The target is a thioesterase domain-containing protein from Paenibacillus: MTHWDEILKKSEQLYWGLLGCRLIASEQDYITIGLTATPQHLNHMHIVHGGVQMSMMDQVMGMLSMAIQDGQPCVTTNMNTHFVESMKEGELFATARILHLSGRTVTLQAEVSNEQGVVGAISTATFIATRK

The starting minibinder has 73 residues: MSPAEIERAKEEVRRALREAFERFLRDALELTRRYESGELSYEESLEENGRAVERYWRAYERLDARMEELEAL

In silico complex, binder last:
Amino acid sequence: MTHWDEILKKSEQLYWGLLGCRLIASEQDYITIGLTATPQHLNHMHIVHGGVQMSMMDQVMGMLSMAIQDGQPCVTTNMNTHFVESMKEGELFATARILHLSGRTVTLQAEVSNEQGVVGAISTATFIATRK
Amino acid sequence: MSPAEIERAKEEVRRALREAFERFLRDALELTRRYESGELSYEESLEENGRAVERYWRAYERLDARMEELEAL
């Protein structure tokens, strides 16, 4: 591996690696990712930072958008998030589902939950395939 | 290349991109199994997931460049 390959690899991994996600399930109409929330995912009140939950939902909705857009990268055009319960350290799961597909535009919903099934956040979003 | 040949080449690129992403999904699911079974530590799983992401993006960059060439014809 050359020096430039290492630099590019690190820059491409920053978000996924920093977030710490794992793919839990990938089905035709939904994807679930998981994340082990550790102290570095917490805010000063020792609950999971809202940005972590938003990032999980953006990531999983983006992955499902890519899956339905034949593997093309997709970009978020809008995202609306509601934080409904605080989340603590431990296992978090984000699941995305398709709401609407029209050409390059995908509208989705996602939610973050813990192992007990408590929902911490919910979101809707639109993604567009980047076909250059 | 004829217009028909160009369109066939574009479809081959689309198919290859779909396959590259599907491979990433399979690899990522297997890495989760290896993590949950204890074969990989947490840090090892992060590193291997990062490598899987990298393989997809390298494939994407090559395929996107090919698509740009075809679209210029």

The site spans a target strand carrying Arg22 and Leu23, helices carrying Trp16, Met63 and Met66, and loops carrying Asp70 to Pro73 and Arg131. The binder lays two helices across it. All structures and binding outcomes here are predicted by computation, and none is measured. Each design is compared with the working design, the best so far, which at first is the starting sequence.

## Design 1

Phe21Trp and Thr32Phe in helix 1, with Asn49Val in helix 2, are computed to be strongly unfavorable. Originally, Phe21 nestles against target Met63, Met66, Ala67 and Gly71, Thr32 hydrogen-bonds to the target's Leu23 backbone, and Asn49 rests on target Trp16. The variant has no reliable docked position, and the edits' effects cannot be separated.

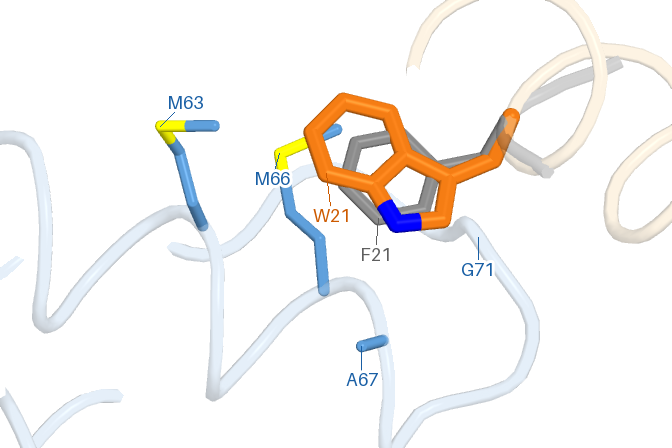
Phe21Trp is overlaid on the earlier pose near target Met63, Met66, Ala67 and Gly71, with the old side chain gray, the new orange and target residues blue. Only one of the repeated predictions is pictured each time, with dashes for its possible hydrogen bonds; the description keeps to bonds found in a majority of the models.

## Design 2

Asn49Ser alone is predicted to diminish binding sharply. Serine remains polar but may be too short to cover target Trp16 as asparagine does. With no dependable model of the complex, this is only an inference.

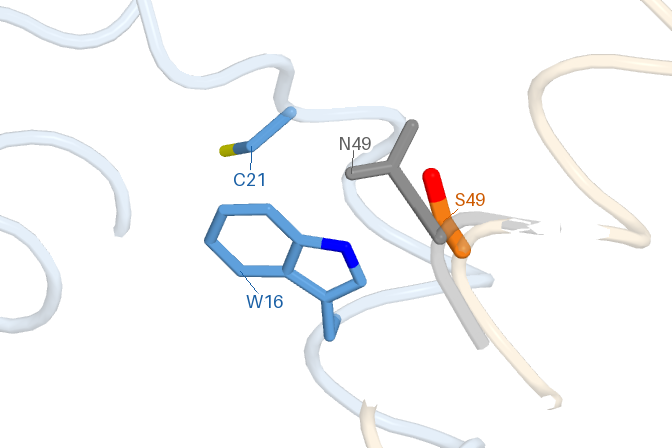
Asn49Ser, overlaid on the earlier pose, with target Trp16 and Cys21.

## Design 3

The helix 2 pair Glu61Asp and Glu71Arg is computed to be highly unfavorable. Glu61 has no lasting target contact, whereas Glu71 forms a salt bridge with target Arg131. Reversing that charge plausibly causes repulsion, but the edits come together and the binder's placement is uncertain.

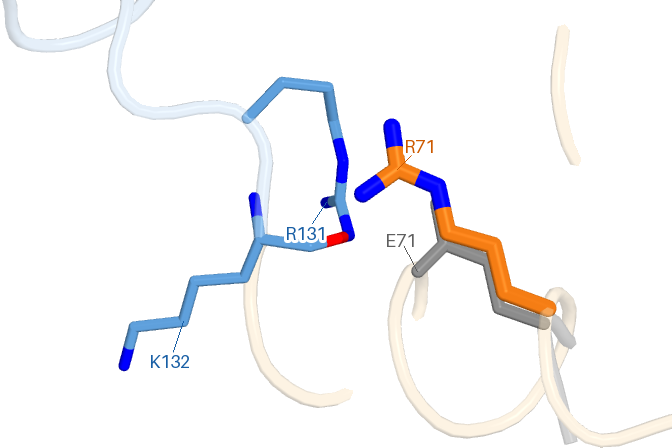
Glu71Arg, overlaid on the earlier pose, with target Arg131 and Lys132.

## Design 4

Together, Phe21Trp, Tyr35Asn and Glu68Met are predicted to diminish binding greatly. In helix 1, they enlarge the ring facing the target methionines and remove the ring lying against target Arg22. Glu68, in helix 2, has no regular partner. No trustworthy pose emerges, and tryptophan is again only one possible cause.

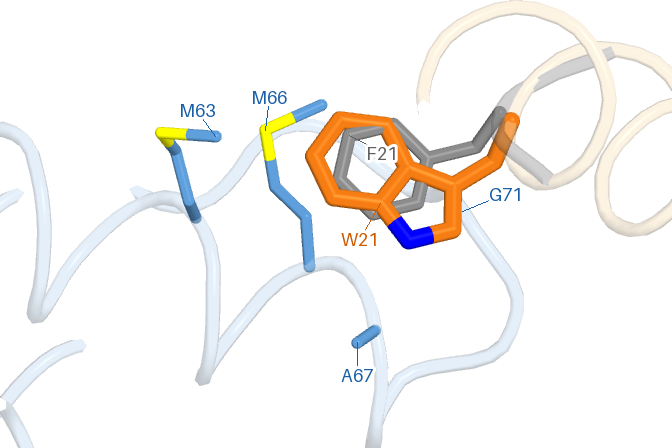
Phe21Trp, overlaid on the earlier pose, with target Met63, Met66, Ala67 and Gly71.

## Design 5

Glu68Asp is predicted to boost binding. Unlike glutamate, aspartate forms a salt bridge with target Arg131, so the shorter side chain may position the same charge better. The gain comes even though binder Asn49 loses its packing against target Trp16. This becomes the working design.

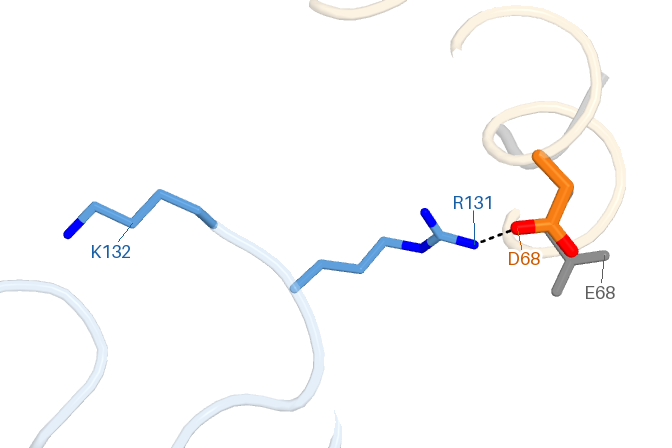
Glu68Asp beside target Arg131 and Lys132.

## Design 6

Leu17Val, Thr32Ser and Val53Trp are jointly computed to be favorable. In helix 1, Val17 keeps leucine's contact with target Gly71 but not Gln72, and Ser32 preserves the hydrogen bond to target Leu23. In helix 2, Val53 only grazes target Leu14 and Trp16, whereas Trp53 lies against target Met66. Binder Leu46 also gains target Gln13.

Added nonpolar packing could explain the gain, although no edit is isolated. All three are carried forward.

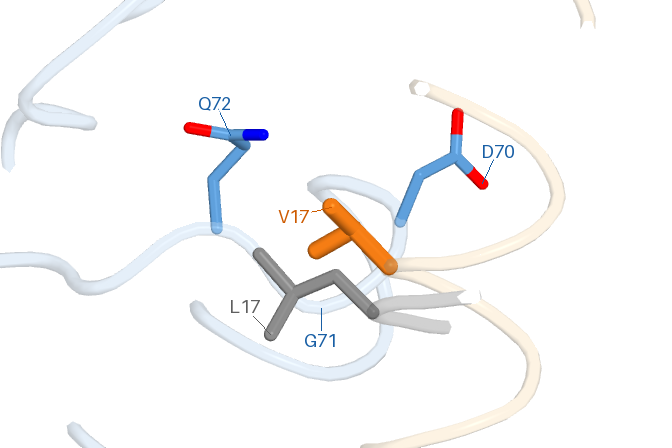
Leu17Val beside target Asp70, Gly71 and Gln72.

## Design 7

Combining Ala28Ile with Glu54Tyr is computed to be very unfavorable. Ala28, in helix 1, sits against target Leu23, while Glu54, in helix 2, makes no consistent contact. A branched isoleucine may crowd the space alanine fits, but the complex is too uncertain to confirm this.

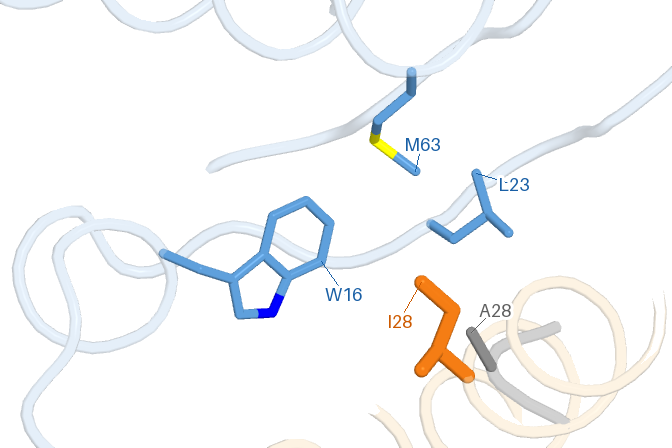
Ala28Ile with target Trp16, Leu23 and Met63.

## Design 8

Met67Glu, in helix 2, is predicted to diminish binding. Glutamate retains methionine's packing against target Arg131 and adds a salt bridge, while binder Leu46 loses target Gln13. With binder Asp64, Asp68 and Glu71 nearby, another acid may cost more in repulsion and desolvation than the bridge returns.

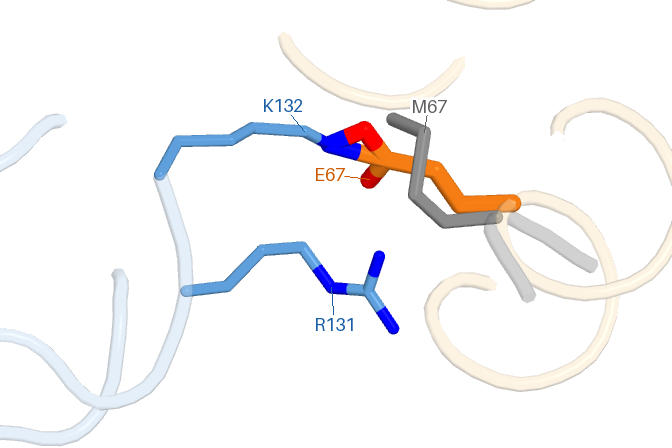
Met67Glu near target Arg131 and Lys132.

## Design 9

Ser32Thr and Glu47Val together are predicted to boost binding. The restored threonine keeps the hydrogen bond to target Leu23 and adds packing against Arg22, plausibly through its methyl group. In helix 2, Val47 meets target Lys9 and Gln13, where glutamate has no persistent contact. Binder Leu46 also gains target Gly20, and binder Arg51 forms a salt bridge with target Glu12. Either edit may drive the gain, and both enter the working design.

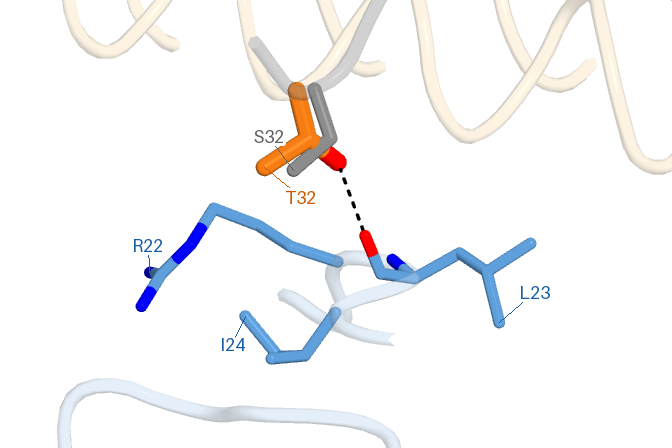
Ser32Thr beside target Arg22, Leu23 and Ile24.

## Design 10

Phe21Tyr is computed to be strongly unfavorable. The edit adds only a hydroxyl, yet the binder no longer has a well-defined placement. Phenylalanine's largely nonpolar surroundings, target Met63, Met66, Ala67 and Gly71, probably lack either room or a hydrogen-bond partner for that group.

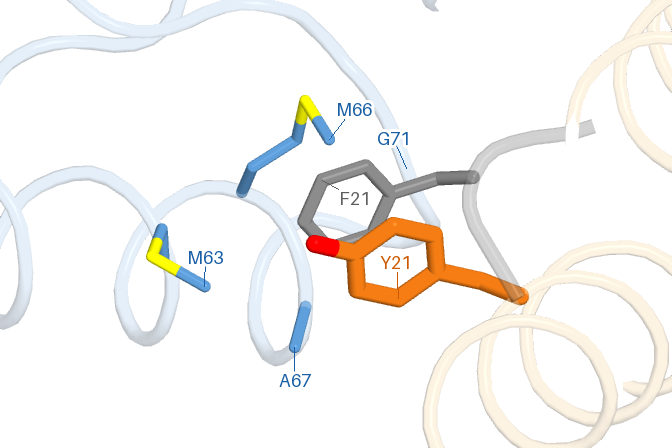
Phe21Tyr, overlaid on the earlier pose, with target Met63, Met66, Ala67 and Gly71.

## Design 11

In helix 1, Leu29Arg and Thr32Ala are predicted to diminish binding steeply. Leu29 covers target Leu23, Ile24 and Ala25, whereas arginine keeps only Leu23. Ala32, lacking a hydroxyl, loses the backbone hydrogen bond and merely brushes target Arg22 and Leu23. Binder Leu46 also loses target Gln13. Both edits thin the contact with the strand, so both may contribute.

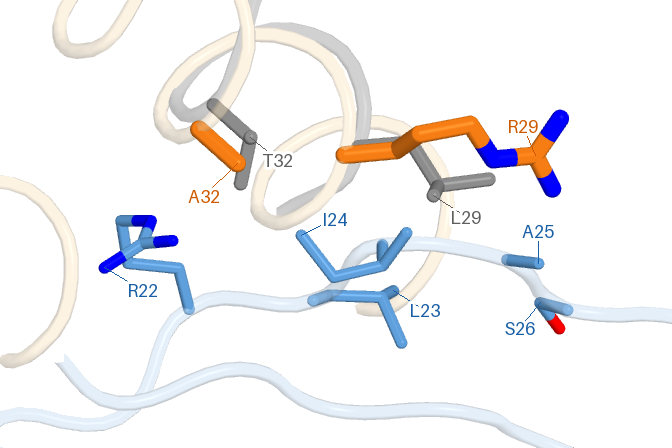
Leu29Arg and Thr32Ala along target Arg22 to Ser26.

## Design 12

Asn49Phe is computed to be roughly neutral. In the working design, Asn49 both touches and hydrogen-bonds to target Trp16, and phenylalanine keeps only the packing. Binder Tyr42 gains contact with target Gly20 and Cys21, including a hydrogen bond to the Cys21 backbone. Meanwhile, binder Leu46 loses target Gly20, and Val47 loses target Lys9 and Gln13. These changes may cancel, and Asn49 stays.

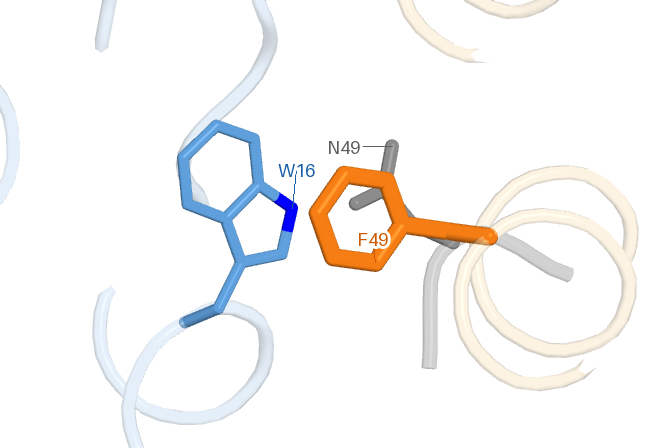
Asn49Phe next to target Trp16.

## Design 13

Ala28Leu with Asp68Tyr is computed to be unfavorable. Leu28 reaches target Trp16 as well as Leu23, while Tyr68 replaces the salt bridge to target Arg131 with packing alone. Binder Trp53 shifts from target Met66 to Trp16, Val47 loses target Gln13, and Arg51 loses its bridge to target Glu12. Lost charge pairing and rearranged packing are both plausible causes.

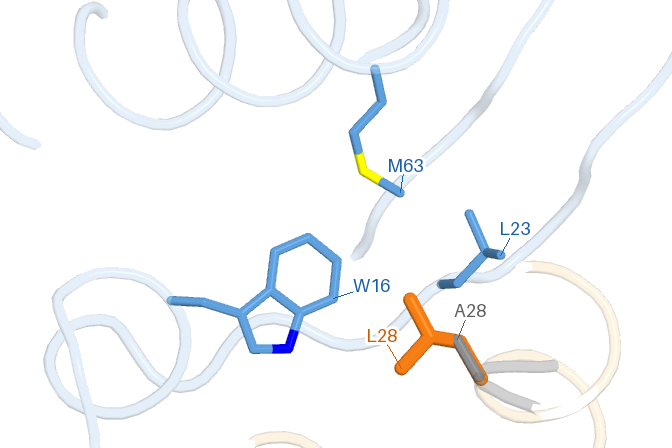
Ala28Leu with target Trp16, Leu23 and Met63.

## Design 14

The helix 2 edit Asp64Ala is predicted to diminish binding. Aspartate holds target Arg131 through a salt bridge and a backbone hydrogen bond. Alanine simply rests against it, and binder Met67 loses its own contact with that arginine. The acid may therefore help position Arg131 for neighboring binder residues.

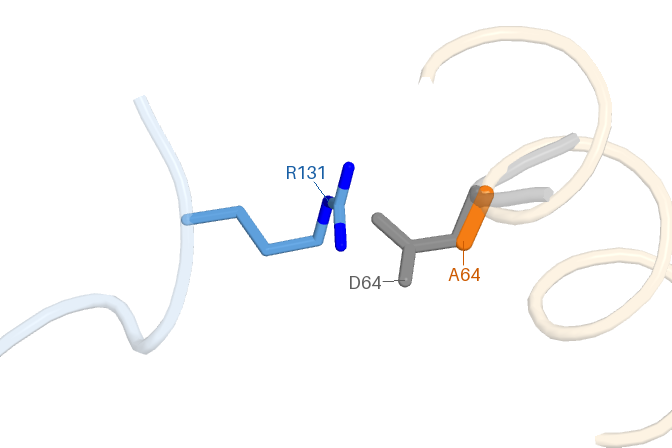
Asp64Ala beside target Arg131.

## Design 15

Met67Trp is computed to be unfavorable. Both side chains lie against target Arg131, but with tryptophan present, binder Glu71 loses its salt bridge to that residue. The rigid ring may disturb a charge network that flexible methionine accommodates.

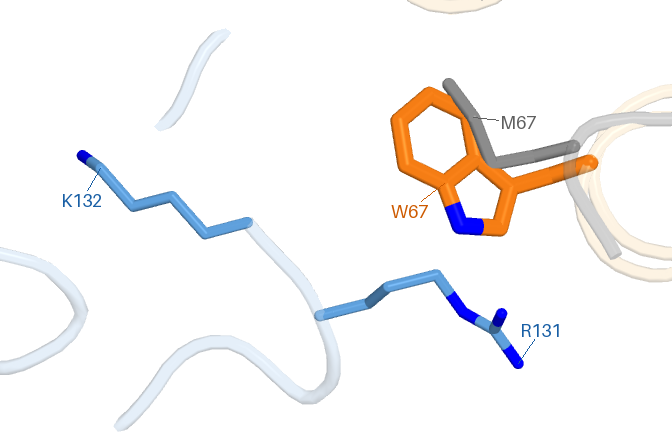
Met67Trp near target Arg131 and Lys132.

## Design 16

Val47Asp and Trp57Ala, both in helix 2, are predicted to diminish binding severely. Val47's contacts with target Lys9 and Gln13 vanish, as does Trp57's with target Pro73, and neither replacement finds a stable partner. Binder Leu46 and Arg51 also lose target Gln13 and Glu12, respectively. A new hydrogen bond from binder Tyr60 to target Gln72 apparently cannot offset these losses.

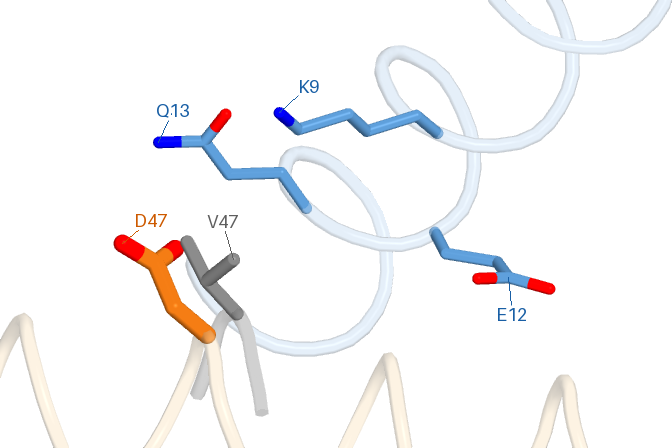
Val47Asp with target Lys9, Glu12 and Gln13.

## Design 17

Tyr56Ile, in helix 2, is computed to be highly unfavorable. Tyrosine leans on target Met66 and hydrogen-bonds to the target's Gly71 backbone. Isoleucine has neither its reach nor its hydroxyl, and without a reliable pose it is unclear which loss matters more.

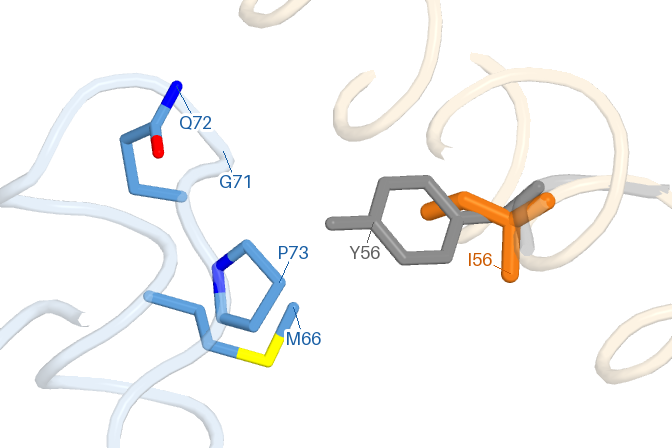
Tyr56Ile, overlaid on the earlier pose, with target Met66, Gly71, Gln72 and Pro73.

## What the target wants

Design 9 is the best overall, with predicted binding far better than the start. It carries Leu17Val, Glu47Val, Val53Trp and Glu68Asp, with position 32 back at threonine.

Its sequence is: MSPAEIERAKEEVRRAVREAFERFLRDALELTRRYESGELSYEESLVENGRAWERYWRAYERLDARMDELEAL

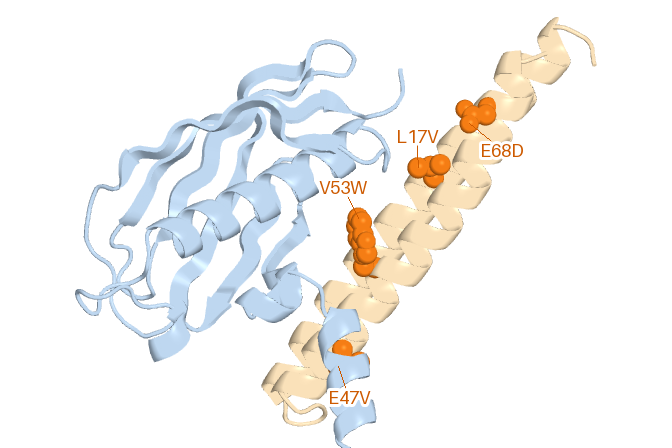
The final complex, with the target pale blue, the binder pale orange and side chains that differ from the start as orange spheres.

Around target Met63, Met66 and Pro73, the predictions favor aromatic side chains on the binder. Single edits support Phe21, which tyrosine cannot replace, and Tyr56, which combines packing with a hydrogen bond. Trp53, Trp57 and Tyr60 extend this surface, though none is tested alone.

Along the target strand, the favored arrangement is a small Ala28, a nonpolar Leu29 and a hydroxyl at binder position 32, all inferred from combined edits. Nonpolar Leu46 and Val47 meet the target helix around Gln13, and Arg51 pairs with target Glu12. Facing target Trp16, position 49 accepts asparagine or phenylalanine, while serine fares poorly.

At target Arg131, the predictions favor the binder acids Asp64, Asp68 and Glu71 around a flexible Met67. They argue against removing these charges, placing another acid or a bulky ring at 67, enlarging Phe21, or trading Tyr56 for a shorter aliphatic side chain.